# What one face of a LysR-family regulator asks of a nanobody

## The arginine on the helix

The most distinctive feature of this site is an arginine on a target helix: a long, positively charged side chain beside greasy neighbors. The target is a LysR family transcriptional regulator from Pseudomonas aeruginosa, and the binder is a nanobody. Every structure and outcome here is a model's prediction; none was measured in a laboratory.

Target sequence: MKTLGFSDDFDLYISVALTGSFSETGRVFEMPASSVMRRINNLEEKLETRLINRSTKKLVLTETGALFLKHARKISENINQARNEIKEHTSSAVGINLANK

Starting nanobody: QVQLQESGGGLVQPGGSLRLSCAASGRIPSDYISSWFRQAPGKEREFVAVASGSGRDKFYADSVQGRFTVSRDDAKNTVYLQMNSLKPEDTAVYYCAIRQDVWSLDGDRYWGQGTQVTVSS

Backbone model:
Amino acid sequence: MKTLGFSDDFDLYISVALTGSFSETGRVFEMPASSVMRRINNLEEKLETRLINRSTKKLVLTETGALFLKHARKISENINQARNEIKEHTSSAVGINLANK
Amino acid sequence: QVQLQESGGGLVQPGGSLRLSCAASGRIPSDYISSWFRQAPGKEREFVAVASGSGRDKFYADSVQGRFTVSRDDAKNTVYLQMNSLKPEDTAVYYCAIRQDVWSLDGDRYWGQGTQVTVSS
Repeated sequence: MKTLGFSDDFDLYISVALTGSFSETGRVFEMPASSVMRRINNLEEKLETRLINRSTKKLVLTETGALFLKHARKISENINQARNEIKEHTSSAVGINLANK
Repeated sequence: QVQLQESGGGLVQPGGSLRLSCAASGRIPSDYISSWFRQAPGKEREFVAVASGSGRDKFYADSVQGRFTVSRDDAKNTVYLQMNSLKPEDTAVYYCAIRQDVWSLDGDRYWGQGTQVTVSS
């Protein structure tokens, strides 16, 4: 994938997988369930495969959906780790000399 | 069969804190997904939070984001909901639920009986 928008919805996808529900994910991300579904559809279009089987009463991951979830979790974790390291570095760089000297 | 028992509810003043517990017993898979829901009188049950089996992936409803935190103690087979900065709108019966693996086709939820939380002056 070469588009910049590809990774924007990884947390959305992870949430759908964990909740099993578009509407519950909608409450996480402050959007209607229909918007969650549309963004997942767009993600599937970009990946050229189905990630979630919608033909049952419950949302179920396809085999490729489970594979993609494994990778999406790792990428999301790395993004969060990167943010935390930057915040820790910035806090250390700013705060020490103002307190006493 | 998995049995769930919530505890830790009660009466608390606005701005206060409570920690709810959800003890699981029976045959418990090691990689279950835990969730919290709540239901206020006259309203539908609403989603509060979900956490993956490892606890690394956590998601919260926007109404509780930044105030509530999920955690778990695998040695005790217990899931927790730490609730801070409580508001009257948080008054509800709180339910824990466990769903088998995210990969499972038959990921039915097991529900606890609920614990009452009342936030009032």

Residues are numbered sequentially along each chain. The arginine is the target's R73, and in the starting design the binder's D57, in CDR2, forms a salt bridge with it. Nearby, the binder's F59 fills a pocket made by the target's D11, I14, S15, L18, V28 and F29. CDR3 reaches across to the target's strands, around L59 to L61. The parent is always the best design so far, beginning with this one.

## CDR2 at the arginine, CDR3 at the strands

In terms of binding, is the D57->N mutant an improvement or a regression over the parent?

Prediction: A regression, and a large one. In the parent, D57 packs on the target's I14 and R73 and pairs its charge with R73. With N57 the model settles on no reliable pose, so the new contacts are unknown. A likely reason is that asparagine is neutral and cannot replace the salt bridge. The parent stays.

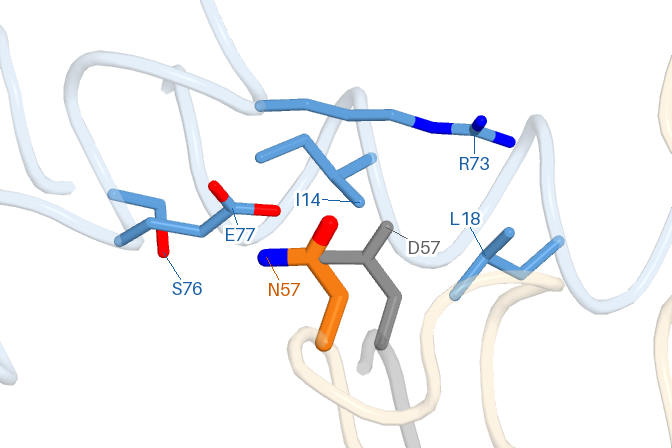
Close-up of D57->N, with the old side chain gray, the new one orange, and the target's I14, L18, R73, S76 and E77 in blue. These views use one predicted model apiece and draw its polar contacts as dashes; the text goes by what most predictions agree on, which may be fewer bonds.

Is the effect of W103->E, in CDR3, on predicted affinity positive, negative, or null?

Prediction: Positive. W103 packs on the target's L61 and A66; E103 keeps only A66. Meanwhile the neighboring L105 gains contact with the target's A17, L59 and L61. Perhaps the gain comes through that leucine's greasy contacts, since E103 itself finds no charged partner. E103 is carried forward in the new parent.

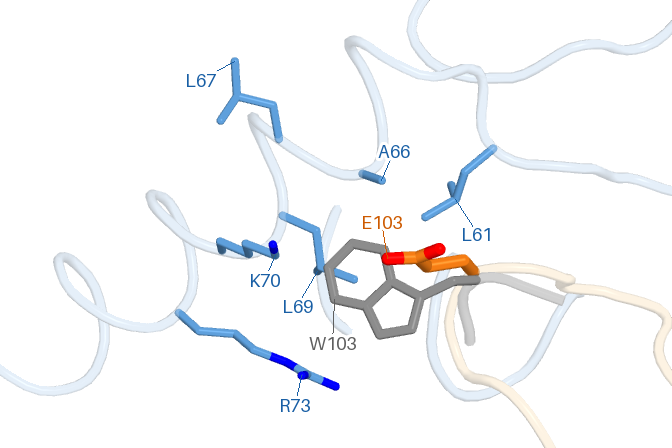
Close-up of W103->E, with the target's L61, A66, L67, L69, K70 and R73.

After D57->F and F59->L in CDR2, with S104->I and L105->F in CDR3, how well does this binder bind?

Prediction: Probably far less well than before. The parent's D57 holds R73, F59 fills its pocket, L105 packs on the target's A17, L59, V60 and L61, and S104 makes only slight contact with L59. The mutant yields no trustworthy pose. Losing the charge opposite R73 may contribute, but four mutations together cannot be told apart. The parent stays.

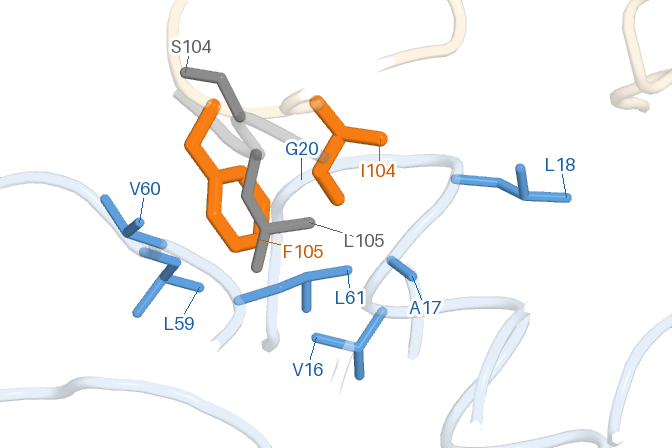
Close-up of L105->F and S104->I, with the target's V16, A17, L18, G20, L59, V60 and L61.

Is the mutant carrying I33->T (CDR1), F59->Y (CDR2), V102->D and L105->H (both CDR3) an improvement or a regression over the parent?

Prediction: A regression, again large. In the parent, I33 and V102 both pack on the target's L18, while F59 and L105 cover greasy ground on either side. The model gives no dependable pose for the mutant. All four mutations add polarity where the parent meets largely nonpolar surface, which may be the trouble, though no single one can be blamed. The parent stays.

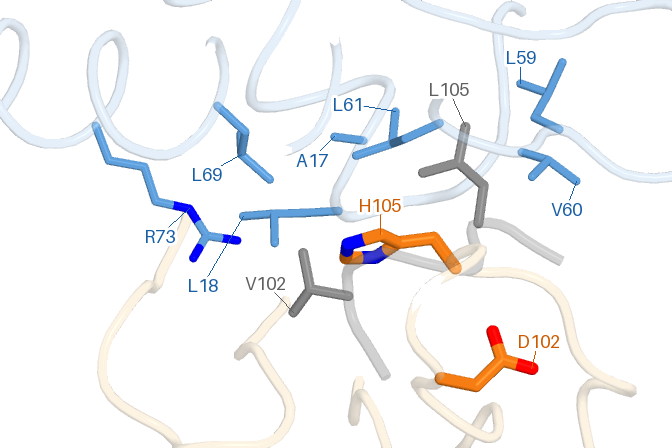
Close-up of L105->H and V102->D, with the target's A17, L18, L59, V60, L61, L69 and R73.

Is the effect of D57->S and F59->Y in CDR2, plus L105->Y and R109->F in CDR3, on predicted affinity positive, negative, or null?

Prediction: Strongly negative. The parent's D57 pairs with R73, and its R109 forms a salt bridge with the target's E24 and an H-bond to the backbone of T19. Neither serine nor phenylalanine can carry those charges, a plausible part of the loss. The pose is too uncertain to show more, and the four effects stay tangled. The parent stays.

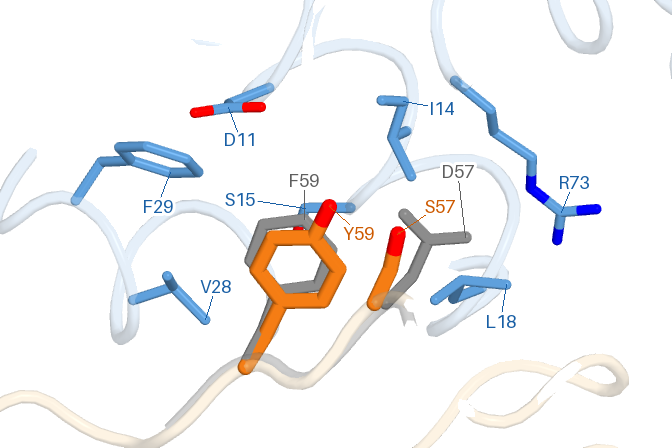
Close-up of F59->Y and D57->S, the mutant laid onto the earlier design's pose, with the target's D11, I14, S15, L18, V28, F29 and R73.

## The CDR3 tip, and position 57 again

After S104->E, in CDR3, how well does this binder bind?

Prediction: Probably better than before. S104 makes only glancing contact with the target's L59, whereas E104 packs on K58 and forms a salt bridge with it. Nearby, D106 gains packing on L59 and an H-bond to its backbone. E103 shifts from A66 to L61, and L105 leaves V60. The simplest inference is that a negative side chain suits the lysine. E104 joins E103 in the new parent.

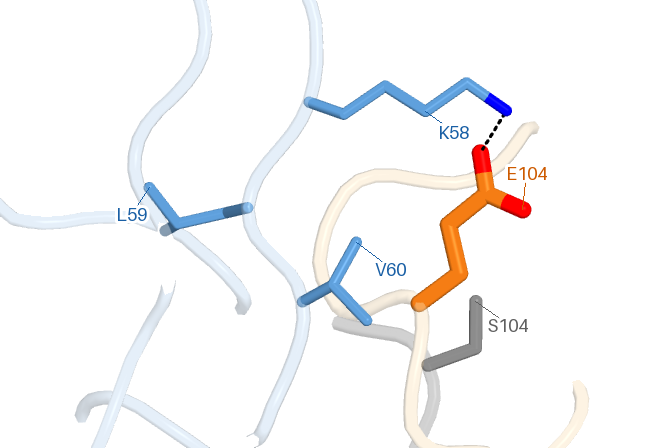
Close-up of S104->E, with the target's K58, L59 and V60.

D57->N returns, now beside E103 and E104: is this mutant an improvement or a regression over the parent?

Prediction: A regression, and a large one. This time there is a pose to read. N57 still packs on I14 and R73, but the salt bridge is gone. R56 gains contact with the target's E77, while V50 loses T19 and E103 loses its packing and backbone H-bond at L61. The missing charge opposite R73 is again the likely reason. The parent stays.

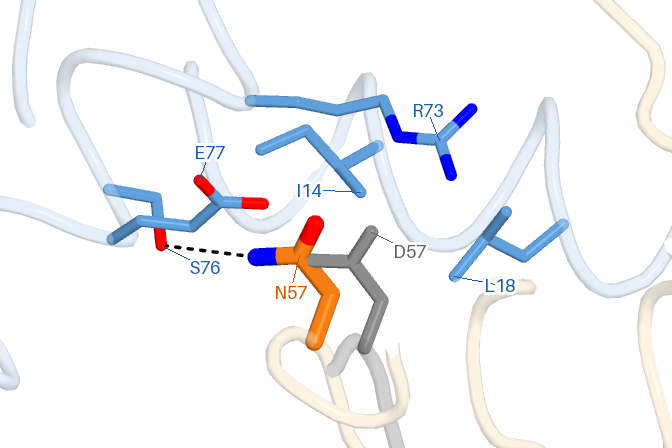
Close-up of D57->N in the newer parent, with the target's I14, L18, R73, S76 and E77.

Is the effect of D106->V, in CDR3, on predicted affinity positive, negative, or null?

Prediction: Negative. D106 packs on the target's K58 and L59 and H-bonds to the backbone of L59. V106 keeps only the packing on K58, and E103 loses its packing on L61. Valine's side chain cannot form an H-bond, which probably explains much of the drop. The parent stays.

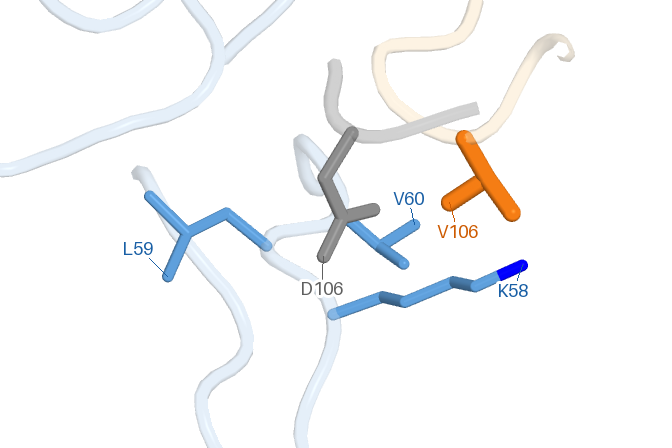
Close-up of D106->V, the old binder laid onto the new pose, with the target's K58, L59 and V60.

## The pocket under F59 and the CDR2 rim

After F59->D, in CDR2, how well does this binder bind?

Prediction: Probably far less well than before. F59 touches six target residues: D11, I14, S15, L18, V28 and F29. No reliable pose emerges for D59. A small, charged side chain is likely a poor substitute for a large aromatic one in a mostly greasy pocket. The parent stays.

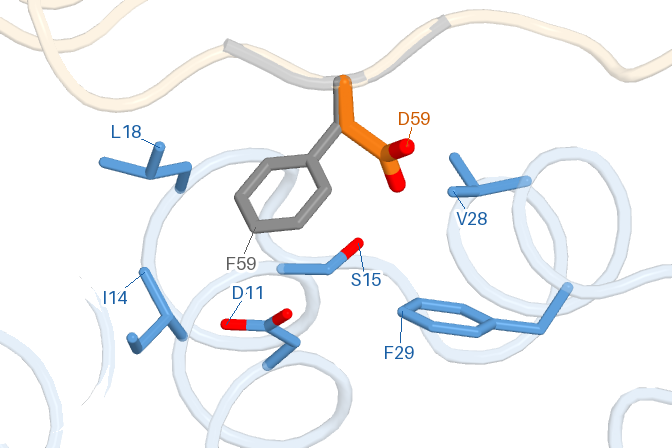
Close-up of F59->D, the mutant laid onto the earlier design's pose, with the target's D11, I14, S15, L18, V28 and F29.

Is the mutant with P29->S (CDR1), S52->D and D57->N (CDR2), and G107->A (CDR3) an improvement or a regression over the parent?

Prediction: An improvement. D52 keeps S52's contact with L18 and adds a salt bridge with R73, though it also sits near the like-charged E77. N57 packs on I14 and R73 and H-bonds to S76 and E77. The binder's D31 also pairs with R73, S54 H-bonds to E77, and R56 packs on E77; R109 loses its salt bridge with E24. Positions 29 and 107 show no steady contact before or after. Perhaps N57 is tolerated here because other acids now answer R73, but the mutations were not separated. All four are carried forward.

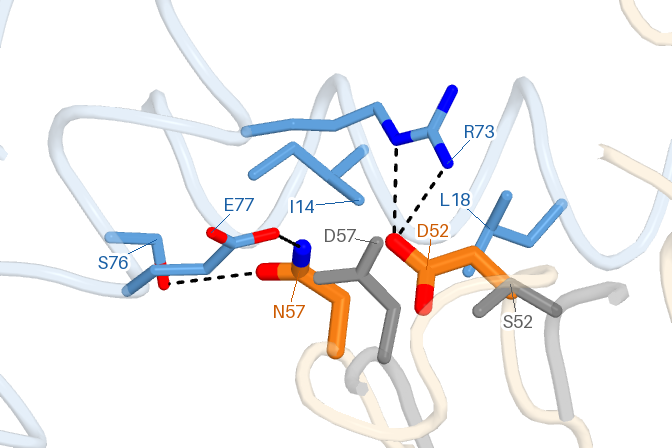
Close-up of D57->N and S52->D, with the target's I14, L18, R73, S76 and E77.

## CDR3 along the strand, CDR2 along the helix

Is the effect of E103->I, in CDR3, on predicted affinity positive, negative, or null?

Prediction: Null, or close to it. E103 packs on the target's L61 and A66 and shares a backbone-to-backbone H-bond with L61; I103 does exactly the same. The side chain's charge seems to matter little here. The parent stays, with E103.

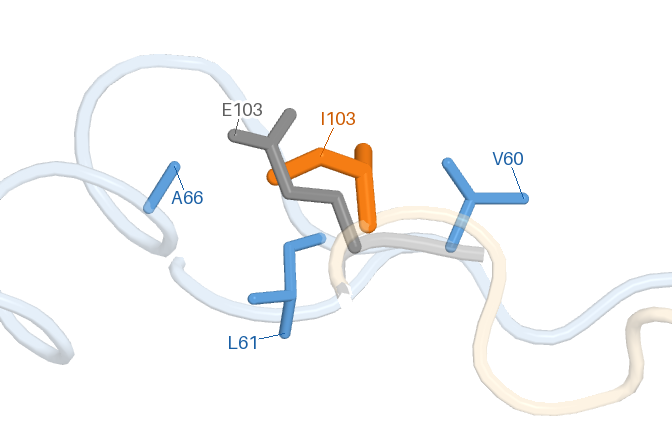
Close-up of E103->I, with the target's V60, L61 and A66.

After A51->L (CDR2) and V102->T, L105->F and R109->Q (CDR3), how well does this binder bind?

Prediction: Probably far less well than before. F105 loses the parent leucine's packing and backbone H-bond at L59, Q109 loses the H-bond to the backbone of T19, and E103 loses its backbone H-bond with L61. L51 and T102 hold no steady contact. V50 also leaves T19, and D101 replaces D31 as a partner for R73. Weaker anchoring to the target's backbone is a fair inference, but the blame cannot be divided. The parent stays.

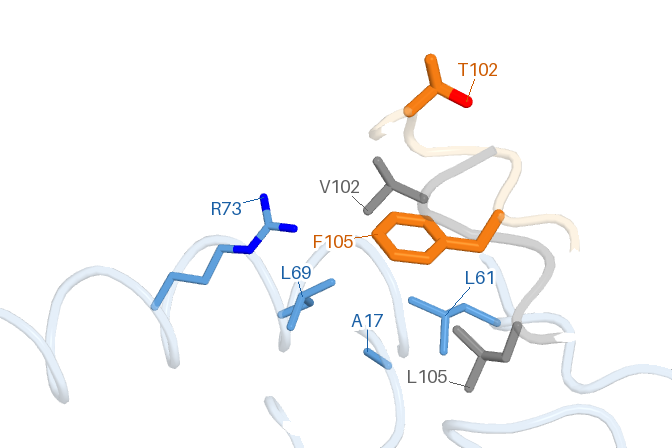
Close-up of L105->F and V102->T, the old binder laid onto the new pose, with the target's A17, L61, L69 and R73.

Is the mutant with S54->P, N57->D and F59->S (CDR2) and E103->Y (CDR3) an improvement or a regression over the parent?

Prediction: A regression, and a large one. D57 regains a salt bridge with R73 and R109 regains one with E24, while Y103 keeps the contacts of E103. Against that, P54 loses its H-bond to E77, D31 lets go of R73, and S59 touches only V28. Serine is probably too small to fill the pocket, although the mutations are not isolated. The parent stays.

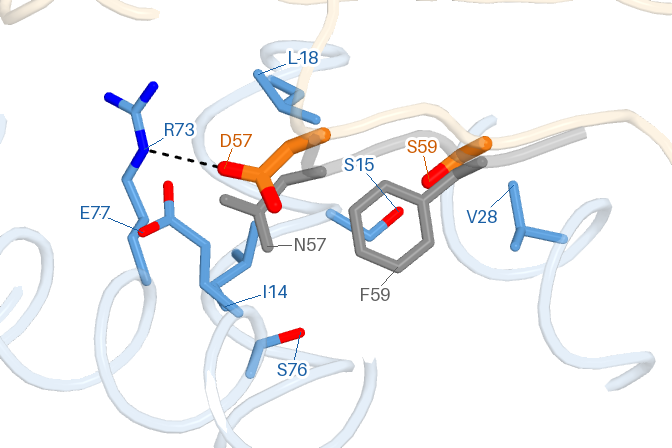
Close-up of F59->S and N57->D, with the target's I14, S15, L18, V28, R73, S76 and E77.

Is the effect of F59->L, alone in CDR2, on predicted affinity positive, negative, or null?

Prediction: Strongly negative. L59 keeps contact with S15 and L18 but loses D11, I14, V28 and F29. Around it, F37 lets go of E24, V50 of T19 and N57 of I14. Leucine is greasy but smaller and not aromatic, so it likely leaves the pocket underfilled. The parent stays.

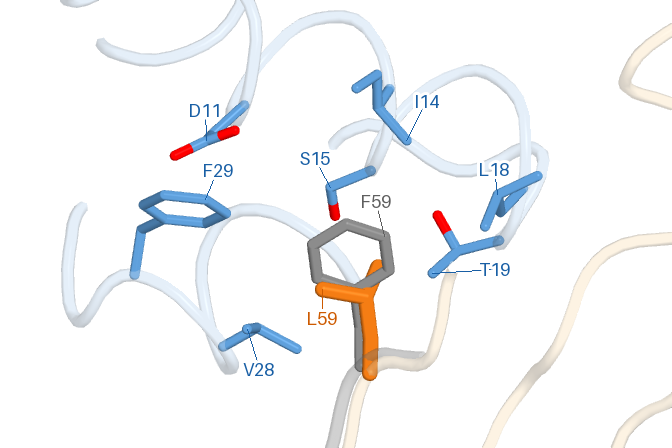
Close-up of F59->L, with the target's D11, I14, S15, L18, T19, V28 and F29.

After D52->S, R56->I and N57->Y (CDR2) and E103->L (CDR3), how well does this binder bind?

Prediction: Probably far less well than before. S52 still packs on L18 but has no salt bridge with R73. Y57 packs on I14, R73 and S76 without N57's H-bonds to S76 and E77, and S54 loses its own H-bond to E77. I56 and L103 keep their predecessors' packing. The lost charge at position 52 is a likely contributor, not a proven sole cause. The parent stays.

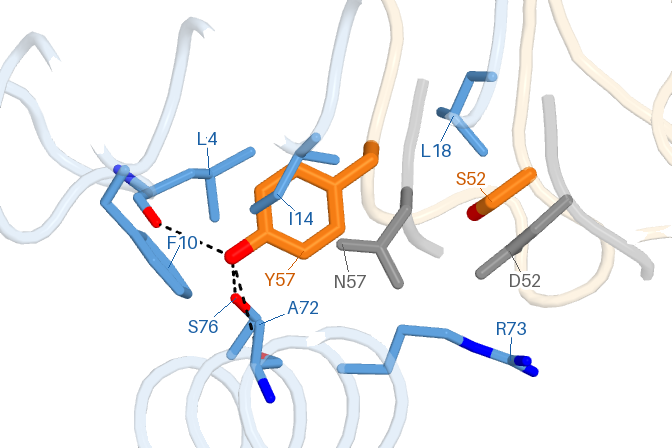
Close-up of N57->Y and D52->S, with the target's L4, F10, I14, L18, A72, R73 and S76.

Is the mutant with I33->L (CDR1), A51->V and F59->Q (CDR2) and L105->G (CDR3) an improvement or a regression over the parent?

Prediction: A regression, again large. In the parent, I33 packs on L18, A51 only grazes it, F59 fills its pocket and L105 packs on A17, L59 and L61. No dependable pose follows the change. Glutamine is polar and glycine has no side chain to pack, so lost greasy contact is a reasonable guess for the group as a whole. The parent stays.

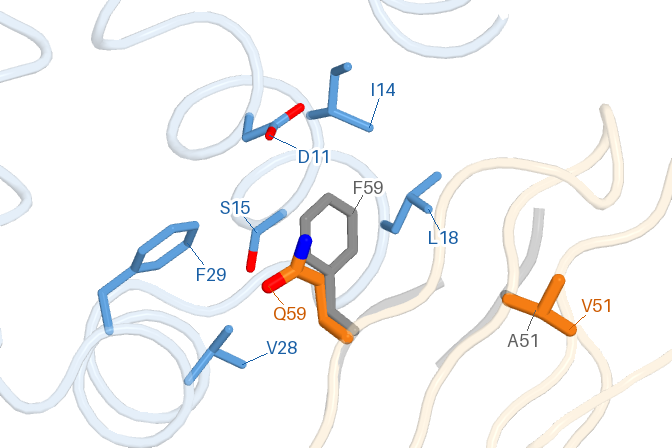
Close-up of F59->Q and A51->V, the mutant laid onto the earlier design's pose, with the target's D11, I14, S15, L18, V28 and F29.

## The rim by E77 and the charges around R73

Is the effect of R56->H, in CDR2, on predicted affinity positive, negative, or null?

Prediction: Null, or nearly so. R56 packs on the target's E77; H56 does too and adds an H-bond. S54 and N57 lose their H-bonds to E77, while L105 gains contact with I52. The new H-bond may simply offset those lost. The parent stays, with R56.

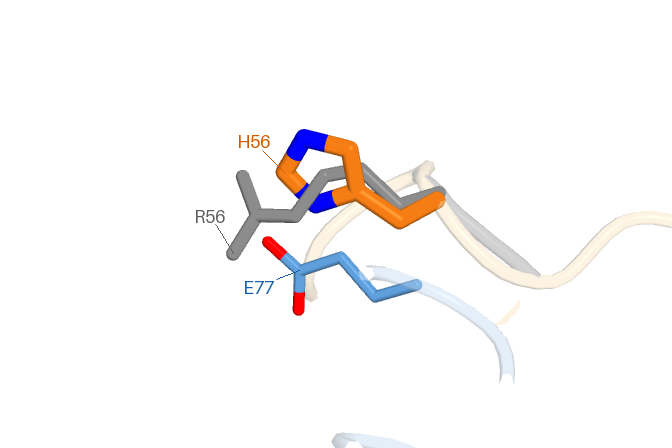
Close-up of R56->H, with the target's E77.

After D31->V (CDR1) and E103->V, L105->F and D106->N (CDR3), how well does this binder bind?

Prediction: Probably less well than before. V31 cannot pair with R73, though D101 steps in, and D52 loses its packing there. N106 keeps K58 but loses L59, including the H-bond to its backbone. F105 actually gains contacts, with G20 and I52, and V103 exchanges A66 for V60. Losing D106's hold on L59 may matter, but the group hides each share. The parent stays.

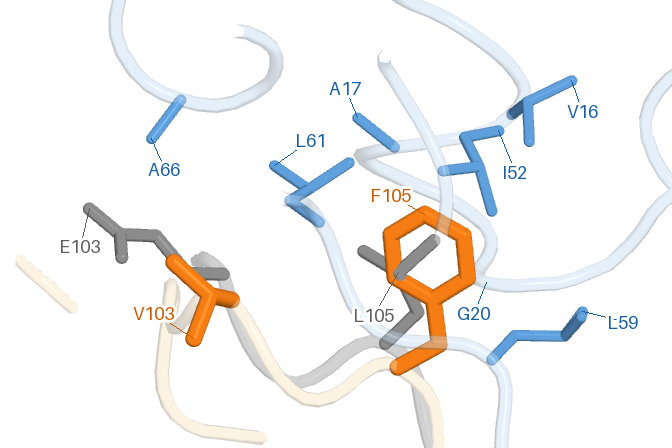
Close-up of L105->F and E103->V, with the target's V16, A17, G20, I52, L59, L61 and A66.

Is the D52->W mutant, in CDR2, an improvement or a regression over the parent?

Prediction: A regression, and a large one. D52 packs on L18 and R73 and forms a salt bridge with R73, despite the nearby E77. W52 gives no trustworthy pose. Tryptophan is bulky and uncharged, so it probably cannot do the aspartate's work beside the arginine. The parent stays.

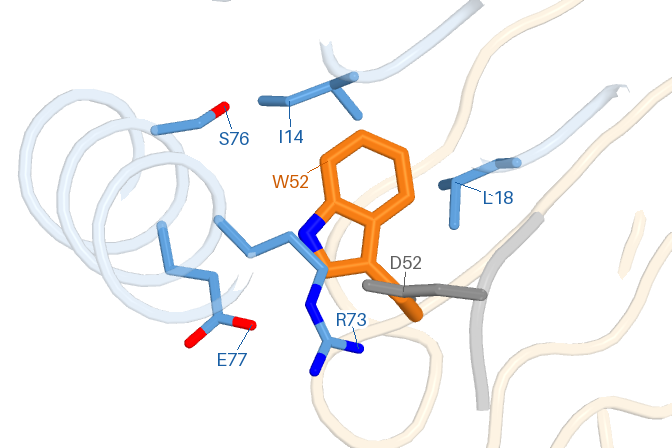
Close-up of D52->W, with the target's I14, L18, R73, S76 and E77.

## The best design

The last parent is the overall best, predicted to bind far better than the starting design. It carries P29->S, S52->D, D57->N, W103->E, S104->E and G107->A.

Final nanobody: QVQLQESGGGLVQPGGSLRLSCAASGRISSDYISSWFRQAPGKEREFVAVADGSGRNKFYADSVQGRFTVSRDDAKNTVYLQMNSLKPEDTAVYYCAIRQDVEELDADRYWGQGTQVTVSS

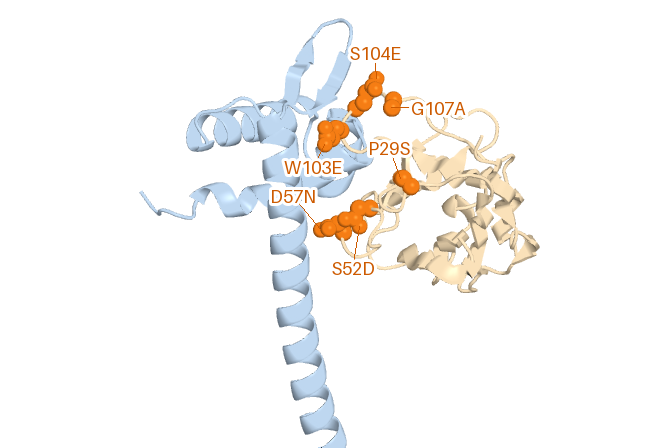
The whole final complex, target pale blue and binder pale orange, with the side chains that differ from the start as orange spheres.

## What this target wants from a binder

The predictions favor a large aromatic side chain at position 59, in the pocket lined by I14, L18, V28 and F29. Aspartate and leucine each fail there alone; tyrosine, serine and glutamine fail only in company, so their own effects remain open.

They also favor acid in CDR2 facing R73. Aspartate at 57 serves while 52 is serine; asparagine at 57 fits the best design, where D52 and D31 take over the charge. Tryptophan at 52 is best avoided.

In CDR3, glutamate at 104 suits K58, and aspartate at 106 suits the backbone of L59, where valine does worse. Position 103 is forgiving: glutamate and isoleucine look equivalent, and glutamate beats the original tryptophan. Leucine at 105 covers the strands well, but every replacement came with other changes, so keeping it is cautious advice. The same doubt applies to arginine at 109. At 56, beside E77, arginine and histidine perform alike.

In short, the predictions favor filling the greasy pocket, meeting R73 and K58 with acids, and keeping the polar hold on the strand backbone.